# Side-chain swaps in a minibinder against an SRPBCC domain-containing protein

The target was an SRPBCC domain-containing protein from Chitinophagaceae.

Target sequence: MDTLKFSIHIDAPRARVWESLWSDAGYRYWTAAFMEGSYAETDWQEGGPIRFLSPGGNGMYSTIETLTPNERMVFLHHGEVKGGIAQPPAPWAGARERYSLHDEGGGTRVQAELDANEELAGYFNSTFPKAMERLRDYAEGAVVAG

Starting binder sequence: MTLEELVEKMRQALDAAKDREDLMDRLLALMKELRRANPDLSEREIRRMFLKAIEIVADEEYDAGRGRGFTMGDMYSLFSQ

Co-folded model of the target and the binder:
Amino acid sequence: MDTLKFSIHIDAPRARVWESLWSDAGYRYWTAAFMEGSYAETDWQEGGPIRFLSPGGNGMYSTIETLTPNERMVFLHHGEVKGGIAQPPAPWAGARERYSLHDEGGGTRVQAELDANEELAGYFNSTFPKAMERLRDYAEGAVVAG
Amino acid sequence: MTLEELVEKMRQALDAAKDREDLMDRLLALMKELRRANPDLSEREIRRMFLKAIEIVADEEYDAGRGRGFTMGDMYSLFSQ
Repeated sequence: MDTLKFSIHIDAPRARVWESLWSDAGYRYWTAAFMEGSYAETDWQEGGPIRFLSPGGNGMYSTIETLTPNERMVFLHHGEVKGGIAQPPAPWAGARERYSLHDEGGGTRVQAELDANEELAGYFNSTFPKAMERLRDYAEGAVVAG
Repeated sequence: MTLEELVEKMRQALDAAKDREDLMDRLLALMKELRRANPDLSEREIRRMFLKAIEIVADEEYDAGRGRGFTMGDMYSLFSQ
């Protein structure tokens, strides 16, 4: 398992970028680069559960390992959700997804890190930057908030 | 089965599937079909060809604005160890 790294500068304050990442509307917008209708189901509590879902209730279940507002989010992944039902822990359980926000030249530098199987790196390297471009468009106010 | 044929079958699966679970079932069946049609390819080569097709189809879906790509969960589901 390798760590993939992605970075983008966004011309908006950290608080706006944070909201763009994790609000329901923002999350749906930038993750649509992977699939339209993607959403998160959680009460946003550090140490609490989160599900990353597509329409129909399939996806992943995880723990919010770190949540420091406007600075850092870390998800610890556990397994799949199928038809709304959490499956036993997957072979990739323990993989982490990390987001860090830093002030940069009056805007924000977003750094994302994804633990992933090397085999899948091509897909994520192709698609994750598109998601980050959408995040930037949303955070900078180039799109209508949904 | 060639990459071009695989991509076309994958497009058809996206169009025919009733929901996401049905799509995943169709894609797993398509991977089995790919193996049967390419008996000389290793499992690694089969998985690599399938991943290339996914990348092509996902790019097409994004460029067209249809939004029928693949989440991290979908990718783990299709390619879990």

All structures, and the effect of each swap on binding, were inferred from computation rather than measured.

## Helices 2 and 4 and the loop before helix 4

With S77N, in binder helix 4, the first design was predicted to grip the target about as tightly as the starting sequence, which remained the incumbent. Serine had hydrogen-bonded to target E80, whereas the longer asparagine only rested against it. That hydrogen bond therefore appeared dispensable.

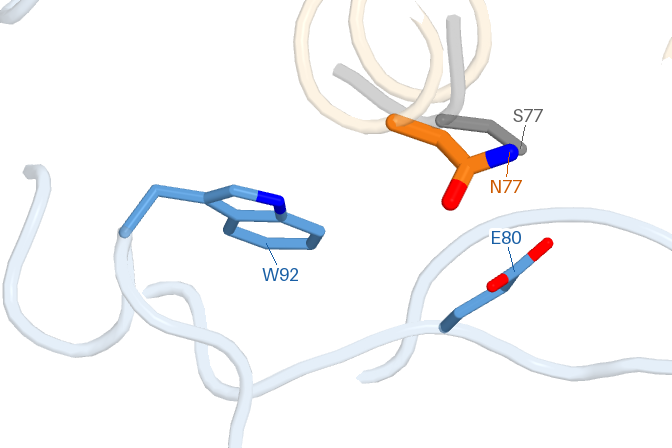
S77N beside target E80 and W92, with the old side chain in gray, the new one in orange and target residues in blue. Only one of the repeated predictions is pictured each time, with dashes for its possible hydrogen bonds; the discussion ignores those that don't recur across predictions.

R20Q, in helix 2, improved predicted binding and was carried forward. Arginine and glutamine both lay against target M35, and no new contact accounted for the gain. This site may prefer a shorter, uncharged side chain.

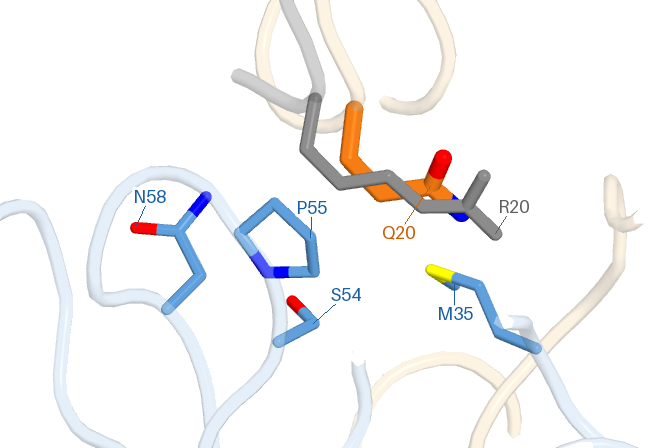
R20Q with target M35, S54, P55 and N58.

After F70P, in the loop before helix 4, the modelled binder held the target far more loosely than the incumbent did. The backbone of F70 had hydrogen-bonded to the backbone of target F34 and to target Y123. Proline kept the bond to Y123 but lost the one to F34. Because proline has no amide hydrogen and restricts backbone geometry, it probably could not support this pairing of main chains.

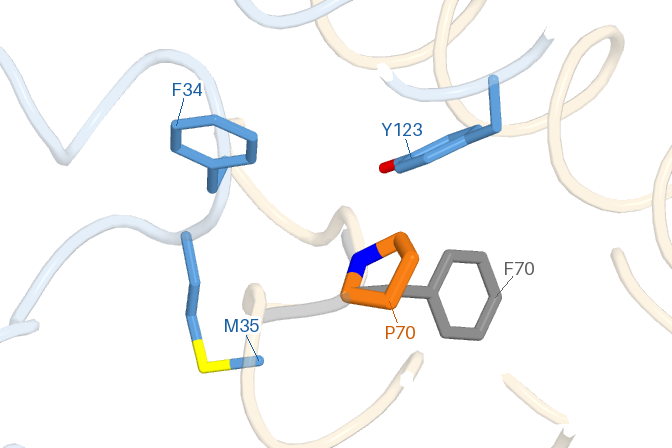
F70P with target F34, M35 and Y123.

Once E21Q was made in helix 2, the expected grip was about as tight as the incumbent's, and the design was set aside. Glutamate had only grazed target N58. Glutamine formed a hydrogen bond with it, but such a bond may add little when water can serve as an alternative partner.

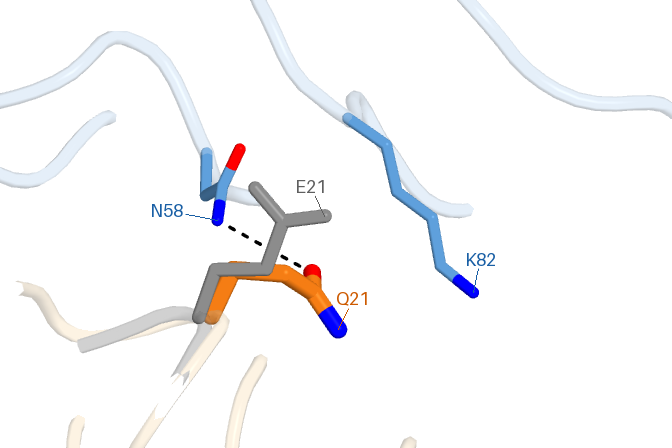
E21Q near target N58 and K82.

## Helix 3

E21Q/L51A, which combined that swap with one in helix 3, improved computed binding, and both swaps entered the incumbent. Binder Q21 again bonded to target N58. Leucine 51 had touched target E119 and L120, while alanine reached only E119. Along helix 3, binder R44 and R48 gained salt bridges to target E118, binder E55 met target S126, and binder I54 and E55 lost contact with target Y123. Since E21Q alone had been neutral, the gain likely came from L51A or from the pairing. A smaller side chain may have let the helix settle differently against the target.

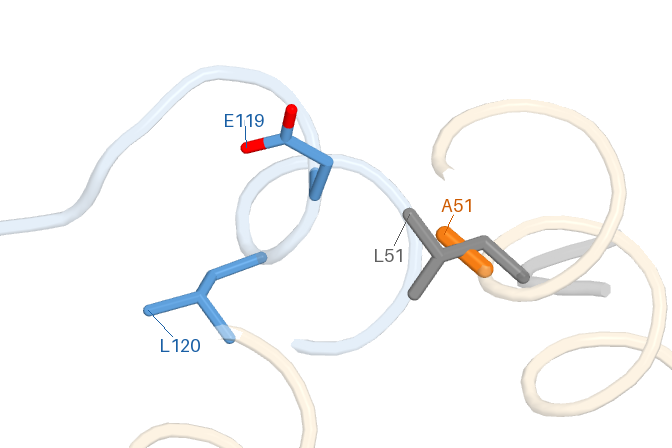
L51A opposite target E119 and L120.

After A58I, further along helix 3, the predicted hold was looser than the incumbent's. Both side chains touched target Y123, but with isoleucine, binder F70 no longer nestled against that ring, binder T71 left target M35, and binder E55 left target S126. The branched side chain may have crowded the spot where the helix and loop converged.

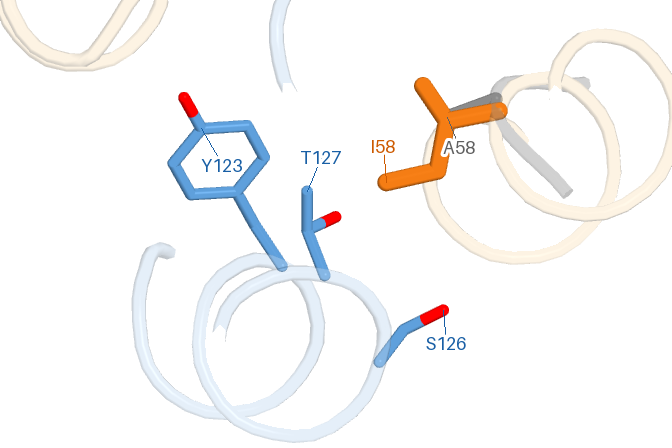
A58I with target Y123, S126 and T127.

## The start of helix 4 and the polar contacts of helices 2 and 3

With M72W, in helix 4, the binder was expected to grip more loosely than the incumbent. Methionine had occupied a largely hydrophobic pocket formed by target M60, E97, L114 and F124. Tryptophan kept these neighbours and also reached target F34 and F128, but binder M75 lost target F124, and binder Q21 lost its bond to target N58. The large ring may have fitted only at the expense of the surrounding interface.

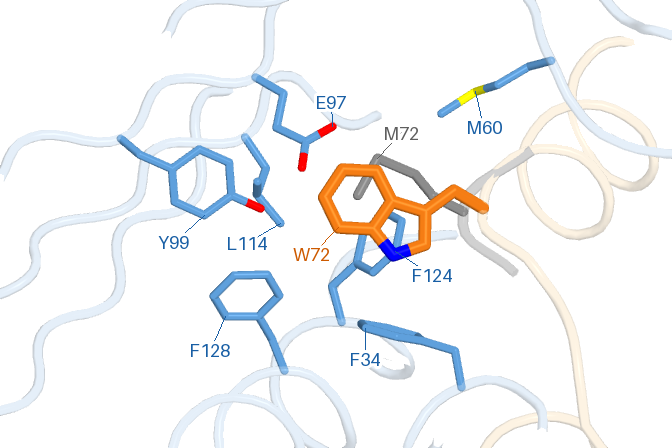
M72W among target F34, M60, E97, L114, F124 and F128.

M72Y impaired predicted binding as well. Tyrosine reached the same target residues as tryptophan and added a hydrogen bond to target E97, with nothing lost elsewhere, so the contacts alone did not explain the decline. Together, the two designs suggested that the pocket accommodated rigid aromatic rings poorly, however much surface they touched.

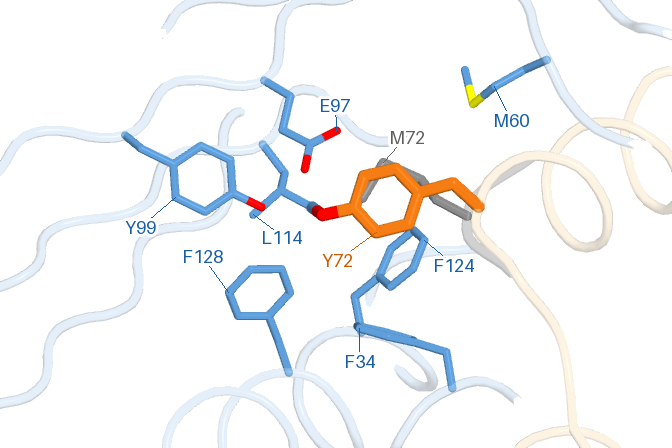
M72Y among target F34, M60, E97, L114, F124 and F128.

After Q20M, in helix 2, the modelled hold was looser than the incumbent's. Methionine still lay against target M35, but binder F70 lost its packing with target Y123 and binder S80 parted from target P91, while binder I54 regained Y123. Glutamine had now fared better than both a charged and a hydrophobic residue, suggesting that a neutral, polar group suited this position.

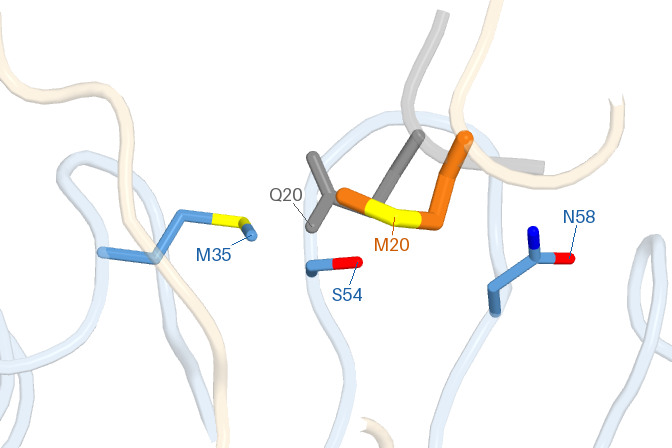
Q20M with target M35, S54 and N58.

Once R44K/R48H was made in helix 3, the computed grip was about the same, and the incumbent stood. Both arginines had formed salt bridges with target E118. Lysine preserved the bridge from position 44, whereas histidine 48 merely touched the glutamate. The remaining positive charge may have been enough for this acidic patch.

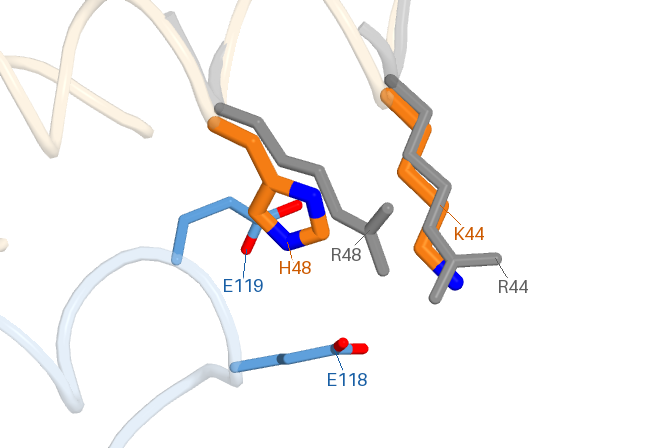
R44K/R48H facing target E118 and E119.

Y62P/M72T, in helices 3 and 4, weakened predicted binding. Binder Y62 had leaned on target A33 and K130, and proline made no lasting contact in its place. Threonine 72 retained target M60, L114 and F124 but not E97. Hydrogen bonds from binder Q21 to target N58 and from binder D59 to target S126 also disappeared. Proline could have disturbed the helix, and threonine could have been too small or polar for the pocket, but neither swap was tested alone.

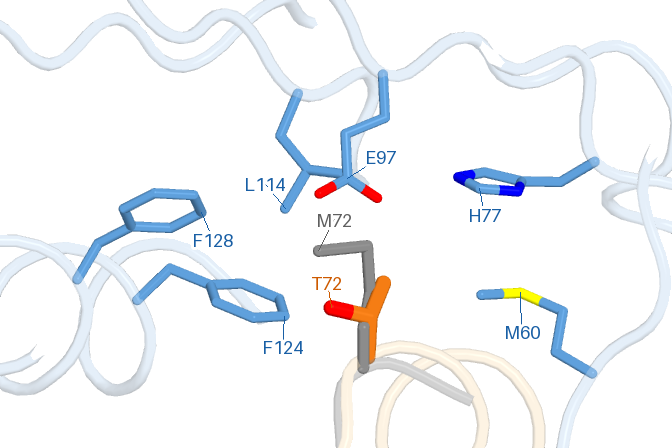
M72T with target M60, H77, E97, L114, F124 and F128.

## Helices 3 and 4 along target residues 119 to 126

After A51M, in helix 3, the binder was predicted to hold on more loosely than the incumbent. Alanine had touched target E119, while methionine extended to target L120 and Y123. In helix 4, binder M75 lost target F124, and binder F79 shifted from target E119 to L120. As the earlier leucine had suggested, a long side chain here may have kept the helices from seating well.

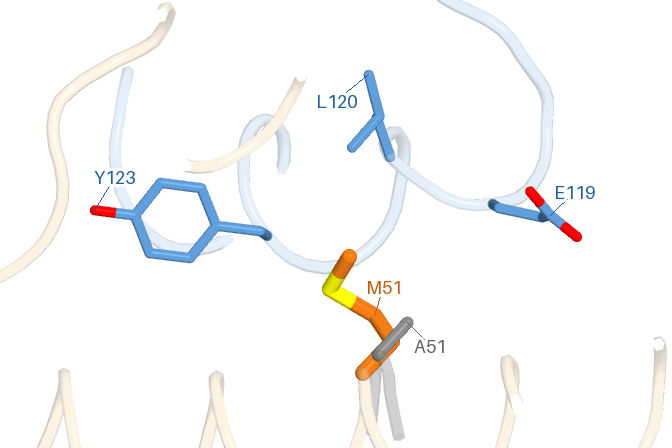
A51M with target E119, L120 and Y123.

With A51G, the expected grip was about as tight as the incumbent's, and alanine was retained. Glycine scarcely reached target E119, but binder I54 and E55 gained contact with target Y123, and binder F79 with target L120. Small size thus seemed to matter more at position 51 than any contact of its own.

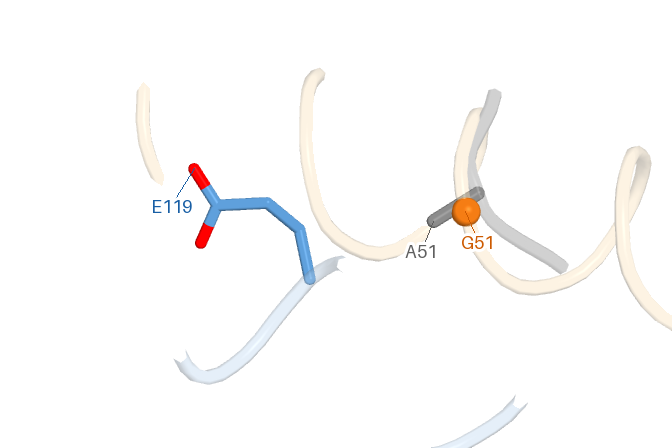
A51G beside target E119.

M75Q, in helix 4, impaired modelled binding. Methionine had lain across target L120, Y123 and F124, and glutamine kept the first two but lost F124. The side chains are similar in length, so the cost probably came from placing a polar amide on a hydrophobic surface without a hydrogen-bond partner.

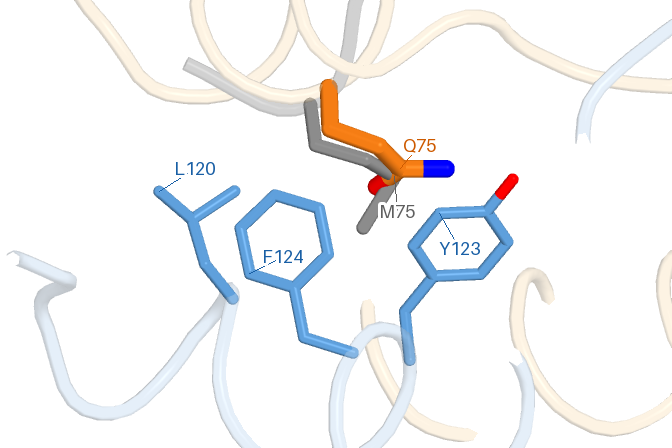
M75Q against target L120, Y123 and F124.

After E55G, in helix 3, the computed hold was looser than the incumbent's. Glutamate had rested on target G122 and S126, whereas glycine only brushed target Y123. Contacts also shifted further away, including loss of the bond between binder Q21 and target N58. Both the missing side chain and glycine's tendency to destabilize helices may have contributed.

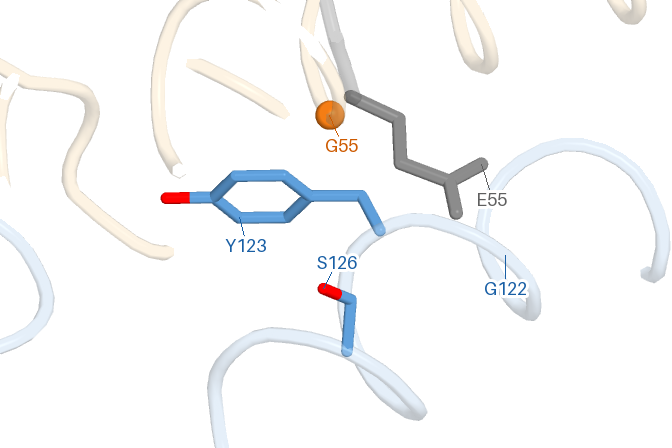
E55G with target G122, Y123 and S126.

Once M72I was made in helix 4, the binder was predicted to grip more tightly than the incumbent, and the swap was kept. Isoleucine preserved the contacts with target M60, L114 and F124 and gave up the one with charged E97. Binder E55 also gained target Y123, and binder F79 gained target L120. A compact aliphatic side chain, less flexible than methionine, plausibly matched the hydrophobic part of the pocket without crowding it.

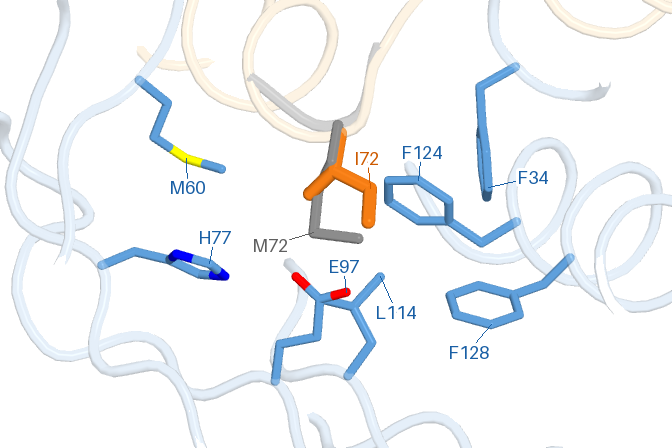
M72I among target F34, M60, H77, E97, L114, F124 and F128.

## The interface as a whole

The best design carried R20Q/E21Q/L51A/M72I. Its interface was modelled with confidence, and its predicted binding was far better than that of the starting binder.

Final binder sequence: MTLEELVEKMRQALDAAKDQQDLMDRLLALMKELRRANPDLSEREIRRMFAKAIEIVADEEYDAGRGRGFTIGDMYSLFSQ

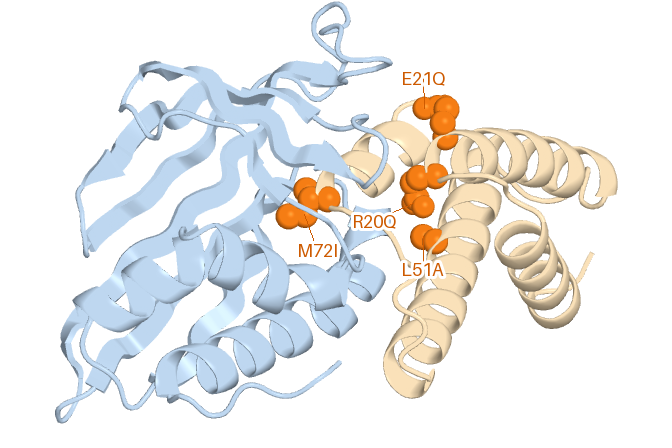
The final complex, with the target in pale blue, the binder in pale orange and the side chains that differ from the start as orange spheres.

The predictions favored a hydrophobic face on binder helix 4, set against target M60, L114, L120, Y123 and F124. Isoleucine was the best residue tried at binder position 72, and methionine was preferred to glutamine at 75. Binder Y76 and F79 extended this face, with Y76 also bonding to the backbone of target D115, although neither was varied. In the preceding loop, the predictions favored a residue at position 70 able to pair its backbone with that of target F34.

On binder helix 3, they favored small residues at 51 and 58 and glutamate over glycine at 55. Binder R44 and R47 formed salt bridges with target E118 and E119, respectively, and binder D59 and Y62 met target K130. On helix 2, neutral, polar glutamine did best at position 20.

The changes to avoid, according to the predictions, were proline at binder position 70 above all, followed by aromatic rings at 72, bulk at 51 or 58, a polar amide at 75, glycine at 55, arginine or methionine at 20, and the Y62P/M72T pair. Changes to the polar contacts at 21, 48 and 77 made little difference, and a side chain's fit appeared to count for more than how much of the target it touched.